# Side-chain requirements of a minibinder against a DUF6879 protein

The target, a DUF6879 domain-containing protein from Streptosporangiales, poses a problem of mixed chemistry. Its site places nonpolar helical surface beside both acidic and basic side chains, so a binder must cover hydrocarbon while accommodating nearby charges. Every structure and binding outcome described here is a computational prediction, not a measurement.

Target sequence: MELISAERRNELILSSRTRLKLELRDRYAVDSTLFDAWRRGDAGTVRELTAPAATRVAAQVADGVSVRRIKVLSEPPSDYMRHMLDVSGVLVEAGEDIRWLPRRLASNVLLPANDFNVLDGTSVVFNVLDGDDSPAEQQLWTSMEVVNRCVSAFEDAWEFAIPHRDYLST

Starting 78-residue minibinder: SVLEEELRRFLEEVREIRAAGGPDAKRQLIALLIAYDMFDDFLDMAPFREAVRSASGTDSSFEAVEEELERQLERFEQ

The predicted pose of the binder on its target:
Amino acid sequence: MELISAERRNELILSSRTRLKLELRDRYAVDSTLFDAWRRGDAGTVRELTAPAATRVAAQVADGVSVRRIKVLSEPPSDYMRHMLDVSGVLVEAGEDIRWLPRRLASNVLLPANDFNVLDGTSVVFNVLDGDDSPAEQQLWTSMEVVNRCVSAFEDAWEFAIPHRDYLST
Amino acid sequence: SVLEEELRRFLEEVREIRAAGGPDAKRQLIALLIAYDMFDDFLDMAPFREAVRSASGTDSSFEAVEEELERQLERFEQ
């Protein structure tokens, strides 16, 4: 295990072609300009704020980058997670494969304690949060035992996770 | 490197928005930060978000973001 800087993490992710991303939290300590626009019902501003992101995602997908993303959530969703449900459609349309895993469906799935990103099936970066939902450290693991365990956990969860468009229909 | 290329592209786009100006410049900057943060996971956006939040106006927001990008790019100067 290696503790890595944000810059080293960014290089590893940017260099990867296949990403399995697990997001476990109902809330992250993040800036909320987009969230505030969404909360006040300002659909025009939400569209303007998300359009460049959609363009970037579409370009990455066209270049062959593959992202599968599981977002674990509690129900009823928090305001933050309702916001994420609403804006994620832009990225799904751009080509990300996003699935939602309600905790009520996850009791028989073994998951690690920390958010992770498996990169190219050969490494995993864990995003460890502190008690206030802020980033505390980034851990790089290259042990194939750990990587394969994360891949197995992700694939097991993926089978129960609900594709974005289907989750919105419920 | 891939990170250096991405940071230089980010800085170039920030400068283009700043030079174009107009009443939507700060919103366009925020949209660009969201684009580099949202779903890509490859930049730690906390310094950028804090820089914009602490800035007292549109021009100060651009200065703070450009300074942070320049700081991150320093690692590639040998």
């Amino acid at each position: 295990m290696e503790l890595i800087s944000a810059e080293r993490r960014n290089e590893l992710i940017l260099s990867s072609r296949t990403r399995l991303k697990l997001e476990l939290r109902d809330r992250y300590a993040v800036d909320s300009t987009l969230f505030d626009a969404w909360r006040r019902g300002d659909a025009g501003t939400v569209r303007e704020l998300t359009a460049p992101a959609a363009t970037r995602v579409a370009a990455q997908v066209a270049d062959g980058v593959s992202v599968r993303r599981i977002k674990v959530l509690s129900e009823p969703p928090s305001d933050y997670m309702r916001h994420m449900l609403d804006v994620s459609g832009v990225l799904v349309e751009a080509g990300e494969d996003i699935r939602w895993l309600p905790r009520r469906l996850a009791s028989n799935v073994l998951l690690p304690a920390n958010d992770f990103n498996v990169l190219d099936g050969t490494s995993v970066v864990f995003n460890v949060l502190d008690g206030d939902d802020s980033p505390a450290e980034q851990q790089l693991w290259t042990s194939m035992e750990v990587v394969n365990r994360c891949v197995s956990a992700f694939e097991d969860a993926w089978e129960f996770a609900i594709p974005h468009r289907d989750y919105l229909s419920t | 490197s891939v990170l250096e290329e991405e940071l230089r592209r980010f800085l170039e786009e920030v400068r283009e928005i700043r030079a174009a100006g107009g009443p939507d410049a700060k919103r366009q900057l925020i949209a660009l930060l969201i684009a580099y943060d949202m779903f890509d996971d490859f930049l730690d956006m906390a310094p950028f978000r804090e820089a914009v939040r602490s800035a007292s106006g549109t021009d100060s927001s651009f200065e703070a973001v450009e300074e942070e990008l320049e700081r991150q790019l320093e690692r590639f100067e040998q």

Each candidate carries one or two binder mutations and is compared with the running best, initially the starting design.

## Helix 2 and a site in helix 4

The first candidate carries A31I in binder helix 2, where Ala31 packs against target Leu49 and Pro52. It is predicted to bind worse and is set aside. Ile31 touches target Glu48 and Leu49 but not Pro52, and the pose shifts, costing binder Ile30 and Ile34 some of their packing. The branched side chain probably holds apart helices that alanine lets lie close.

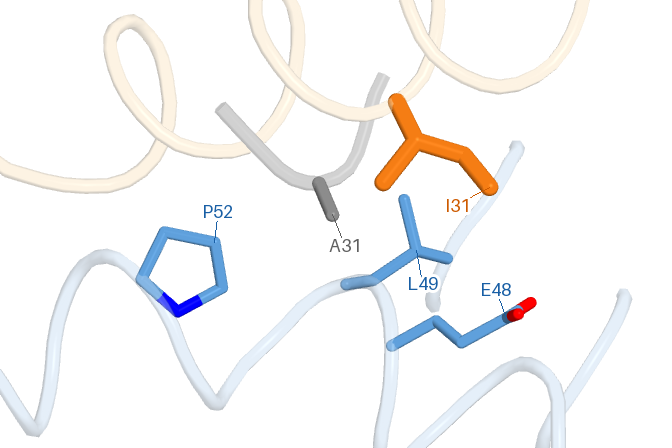
A31I beside target Glu48, Leu49 and Pro52, with the old side chain in gray, the new one in orange and target residues in blue. These views use one predicted model apiece and draw its polar contacts as dashes; the text goes by what most predictions agree on, which may be fewer bonds.

F39D alters the end of the same helix, where Phe39 packs on target Leu91 and hydrogen-bonds through its backbone to target Arg69. The mutation is computed to be unfavorable and is not kept. Asp39 forms a salt bridge with Arg69 but also lies near target Glu96. Repulsion, together with the cost of stripping water from a carboxylate, may outweigh the ion pair.

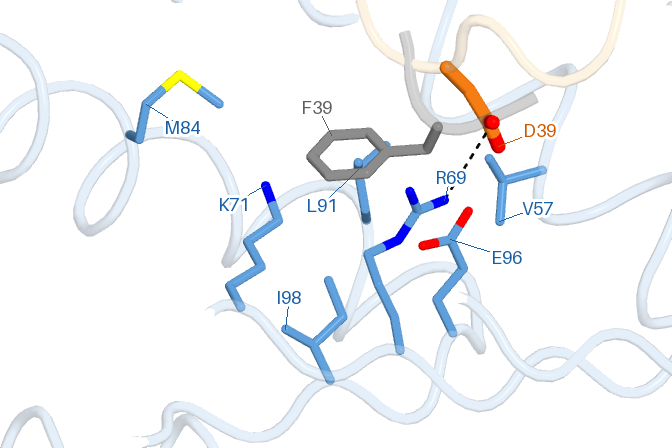
F39D with target residues including Arg69, Leu91 and Glu96.

R71K exchanges a residue in binder helix 4 that has no steady contact with the target. Predicted binding is essentially unchanged, and the starting design remains the running best. Lys71 makes no steady contact either, consistent with a conservative exchange outside the interface.

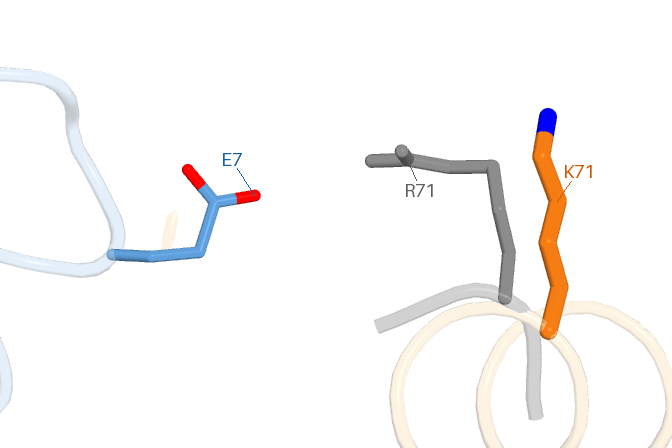
R71K shown with target Glu7.

F39T again replaces the phenylalanine that contacts target Leu91 and Arg69. This candidate is predicted to bind better and becomes the running best. Thr39 keeps the backbone hydrogen bond to Arg69, and it both packs against and hydrogen-bonds to target Arg56. Nearby, binder Met38 gains contact with target Thr50. Since threonine and aspartate both give up the Leu91 contact, that loss does not explain their different outcomes. A compact, uncharged residue appears to suit this border between nonpolar and charged surface.

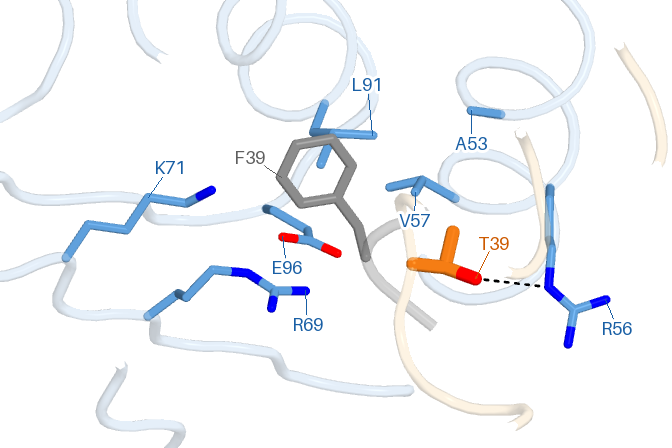
F39T among target residues including Arg56, Arg69 and Leu91.

Y36A removes the helix 2 ring that lies against target Arg56. The candidate is predicted to bind far worse, so Tyr36 stays. Ala36 has no steady target contact, and Arg56 also loses its hydrogen bond with binder Thr39 and its salt bridge with binder Asp41. The ring probably holds the flexible arginine where these partners can reach it.

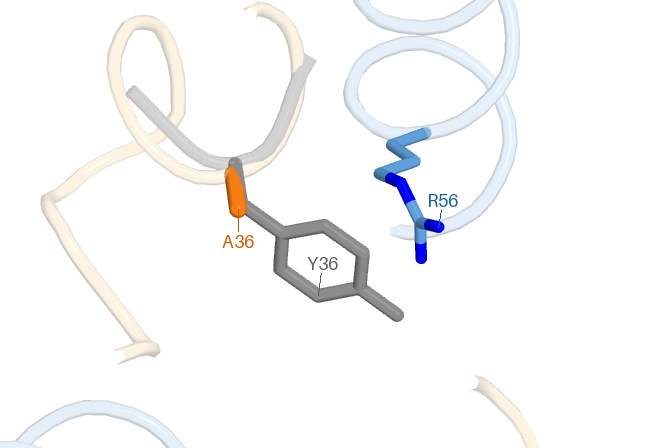
Y36A next to target Arg56.

## The loop after helix 2 and its flanking helices

The next candidate combines D40G in the loop with R49F in helix 3. Binder Asp40 forms salt bridges with target Arg9 and Lys21 and a backbone hydrogen bond to Arg9, but sits near target Glu23. Binder Arg49 packs against target Asp31. Together the mutations are predicted to improve binding, and both enter the running best.

Gly40 retains only the backbone bond, Phe49 still packs on Asp31, and binder Leu43 gains contact with target Pro135. Glycine may relax the loop and relieve repulsion from Glu23, or the new ring may pack more effectively. Neither mutation is tested alone, so the credit cannot be assigned.

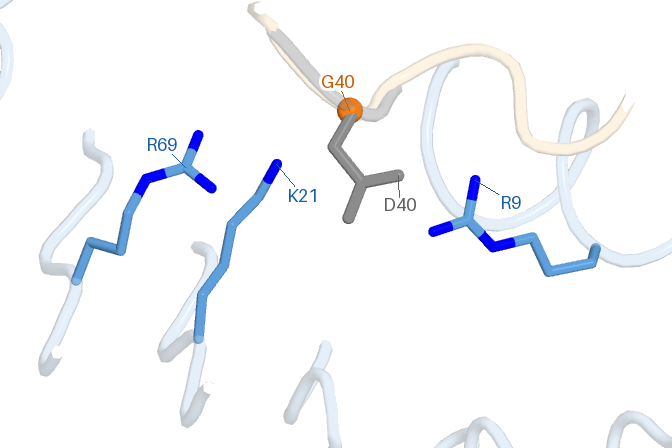
D40G with target Arg9, Lys21 and Arg69.

Y36F removes just the hydroxyl from the tyrosine resting on target Arg56. The mutation is computed to be about neutral and is not adopted. Phe36 packs on the same arginine, although binder Thr39 loses its hydrogen bond there. Set beside Y36A, this suggests that the ring matters and the hydroxyl is dispensable.

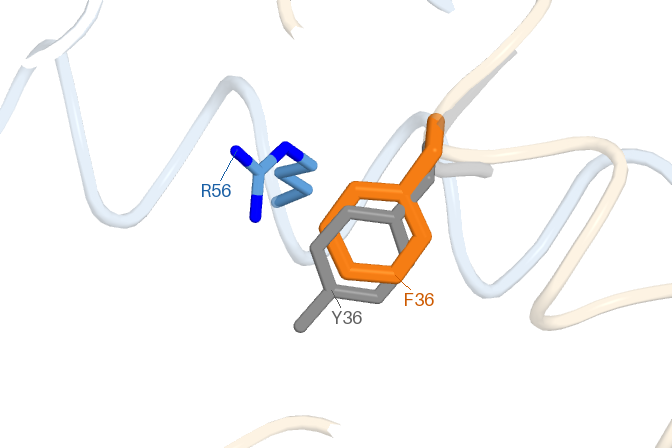
Y36F beside target Arg56.

R27K and M38R come together in helix 2. Binder Arg27 packs against target Glu48 and forms a salt bridge with it, while Met38 packs on target Ala53 and Leu91. The pair is predicted to impair binding severely and is discarded. Lys27 preserves the salt bridge, whereas Arg38 only grazes target Leu34, His83, Met84, Val87 and Leu91. The binder loop also loses contacts with target Arg9, Leu14 and Arg19. Placing a charge in a largely nonpolar pocket is the likelier cause, though the two mutations are not separated.

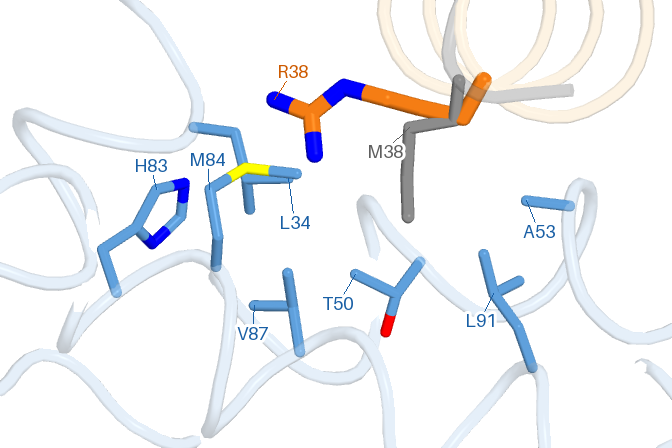
M38R among target residues including Leu34, Ala53, Val87 and Leu91.

F42L changes the loop phenylalanine that, in the running best, packs on target Leu14. The result is computed to be favorable, and Leu42 is carried forward. It packs against target Asn10, as binder Leu3 now does, while binder Thr39 loses contact with target Arg56. A smaller nonpolar side chain may let the loop and helix 1 settle together around Asn10, but the contacts explain the gain only in part.

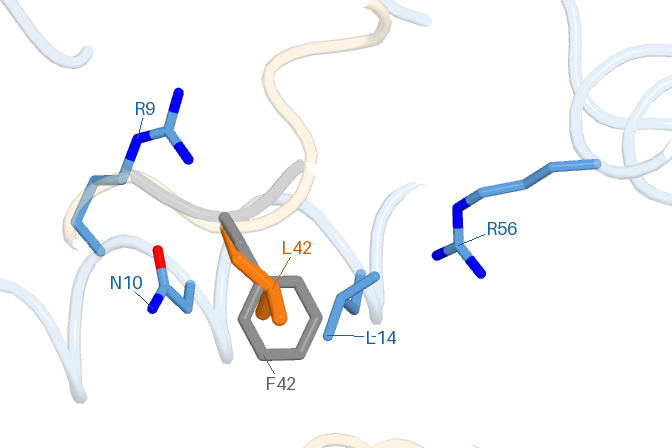
F42L with target Arg9, Asn10, Leu14 and Arg56.

## Helices 1 and 3 and the central contacts

Another candidate pairs L3K with R53A. In binder helix 1, Leu3 packs on target Glu7, Asn10 and Glu11 and makes a backbone hydrogen bond to Glu11. In helix 3, Arg53 forms a salt bridge with target Asp31. The candidate is predicted to bind much worse and is dropped. The prediction yields no reliable placement of the binder, so there are no new contacts to interpret. Loss of the leucine packing, the salt bridge or both could be responsible.

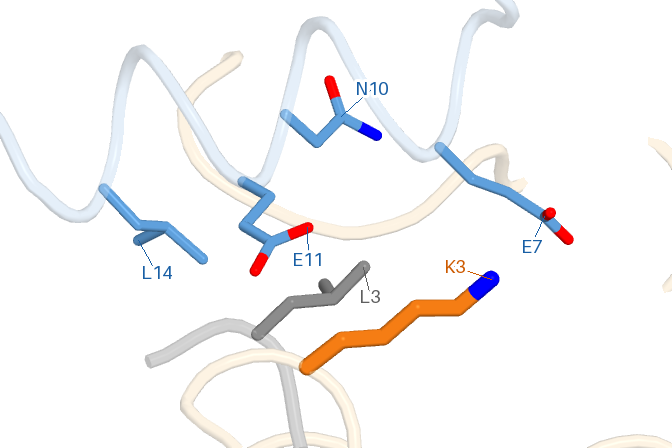
L3K shown with target Glu7, Asn10, Glu11 and Leu14.

E6L is combined with R27K. Binder Glu6, in helix 1, packs on target Leu14 and forms a salt bridge with target Arg56, while binder Arg27 touches target Thr45 and pairs with Glu48. A large loss of binding is predicted, and neither mutation is retained. Leu6 keeps the Leu14 contact but cannot form the ion pair, and Lys27 keeps Glu48 but loses Thr45. Helix 1 also gives up some contacts with target Asn10 and Glu11. The missing charge partner for Arg56 is a plausible cause, although a contribution from Lys27 cannot be excluded.

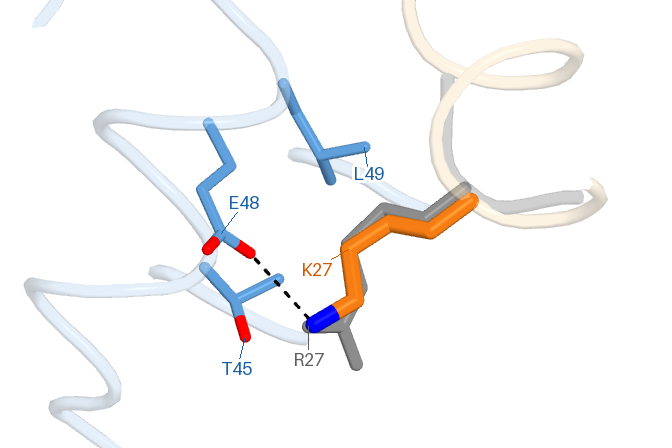
R27K beside target Thr45, Glu48 and Leu49.

L42E introduces an acid where binder Leu42 packs on target Asn10. This mutation is computed to be strongly unfavorable, so the leucine remains. Glu42 forms salt bridges with target Arg19 and Arg56, hydrogen-bonds to Gln60 and packs on Ile13, Leu14 and Arg19. These are largely the partners of binder Asp41, which loses its own contact with Leu14. The glutamate probably competes with its neighbor and pulls the loop out of position, and binder Thr39 does lose its backbone bond to target Arg69.

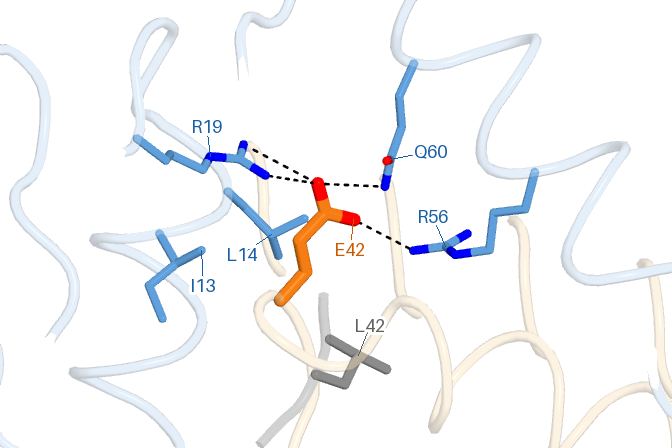
L42E, with the old binder laid onto the new pose, near target Ile13, Leu14, Arg19, Arg56 and Gln60.

T39Y and R53K alter, respectively, the binder residue whose backbone bonds to target Arg69 and the one that pairs with target Asp31. The combination is predicted to bind far worse and is not kept. Tyr39 packs on target Arg56 and Val57 and hydrogen-bonds to Gln60, but the Arg69 bond disappears. Lys53 has no steady contact, and the binder's N-terminus loses its hydrogen bonds to target Glu11. A bulky residue at 39 may displace the binder, in keeping with the earlier preference for threonine over phenylalanine, but the lost salt bridge could matter as much.

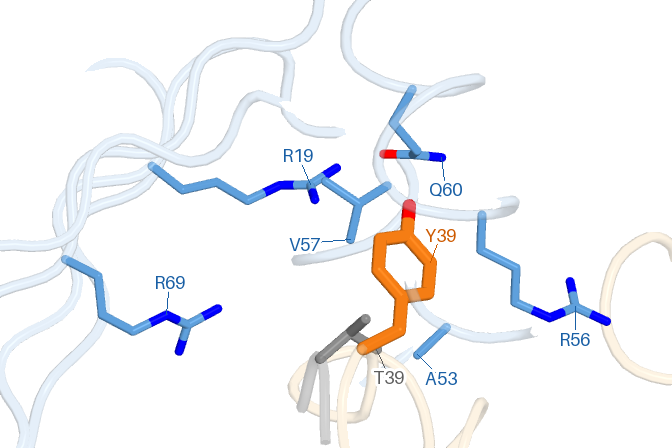
T39Y among target residues including Arg56, Val57, Gln60 and Arg69.

## Helix 2 and the start of the loop

A31G is paired with G40D. Binder Ala31 packs on target Leu49 and Pro52, and binder Gly40 makes a backbone hydrogen bond to target Arg9. Predicted binding stays about the same, as does the running best. Gly31 makes only faint contact with Leu49 and Pro52. Asp40 recovers its salt bridges with target Arg9 and Lys21, along with its proximity to Glu23. Both changes may be minor, or they may offset each other, so the source of the earlier gain from D40G with R49F remains unresolved.

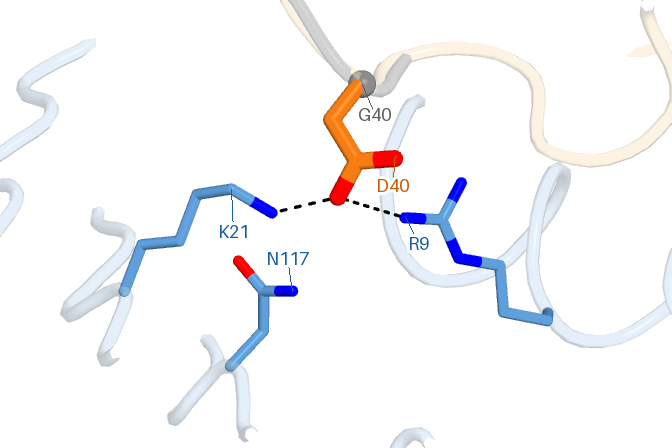
G40D with target Arg9, Lys21 and Asn117.

R27L replaces the binder arginine that packs on target Thr45 and Glu48 and forms a salt bridge with the latter. The candidate is predicted to bind about equally well and is not adopted. Leu27 touches target Thr45, Glu48 and Leu49. Either the added nonpolar packing compensates for the lost ion pair, or that pair contributes little.

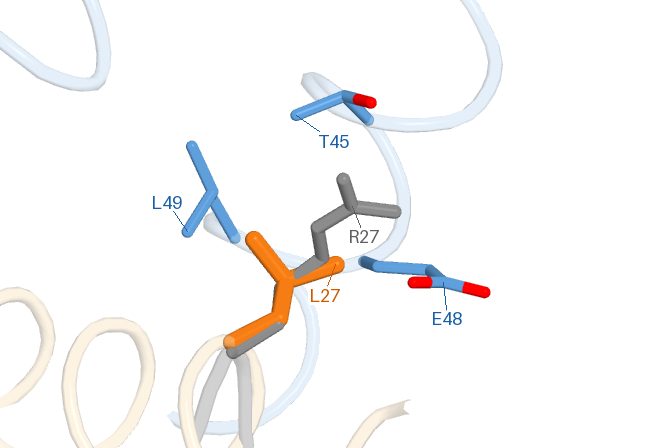
R27L beside target Thr45, Glu48 and Leu49.

## The resulting design and the target's preferences

The overall best design carries F39T, D40G, F42L and R49F. It is predicted to bind far better than the starting design, and its interface is modelled with confidence.

Final sequence: SVLEEELRRFLEEVREIRAAGGPDAKRQLIALLIAYDMTGDLLDMAPFFEAVRSASGTDSSFEAVEEELERQLERFEQ

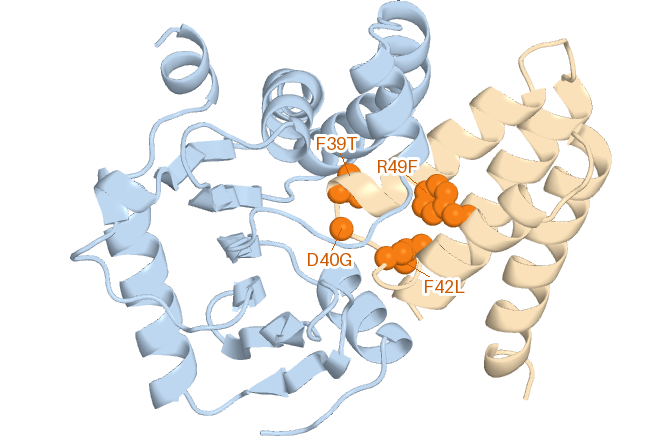
The whole final complex, with the target in pale blue, the binder in pale orange and side chains that differ from the start as orange spheres.

The predictions favor a closely fitted, mostly nonpolar face on binder helix 2. Ile30, Ala31, Ile34, Ala35 and Met38 cover a target surface that includes Leu34, Leu49, Pro52, Ala53, Val87 and Leu91. Position 31 is best kept small and, on evidence from a double mutant, position 38 uncharged. Binder position 36 needs an aromatic ring against target Arg56, position 39 favors a compact neutral residue such as threonine, and position 42 favors leucine over phenylalanine or glutamate.

Around this core, binder Asp41 pairs with target Arg19 and Arg56, and the loop backbone bonds to target Arg9 and Asn10. Binder Leu3, Glu6 and Arg53 appear worth preserving, although each is changed only alongside another mutation. Gly40 and Phe49 are supported only as a pair, while position 27 accepts arginine or leucine.

The predictions argue against added bulk at binder position 31, removal of the ring at 36, and acids at 39 or 42. On this mixed surface they favor side chains that fit the existing pose over those that merely add a salt bridge.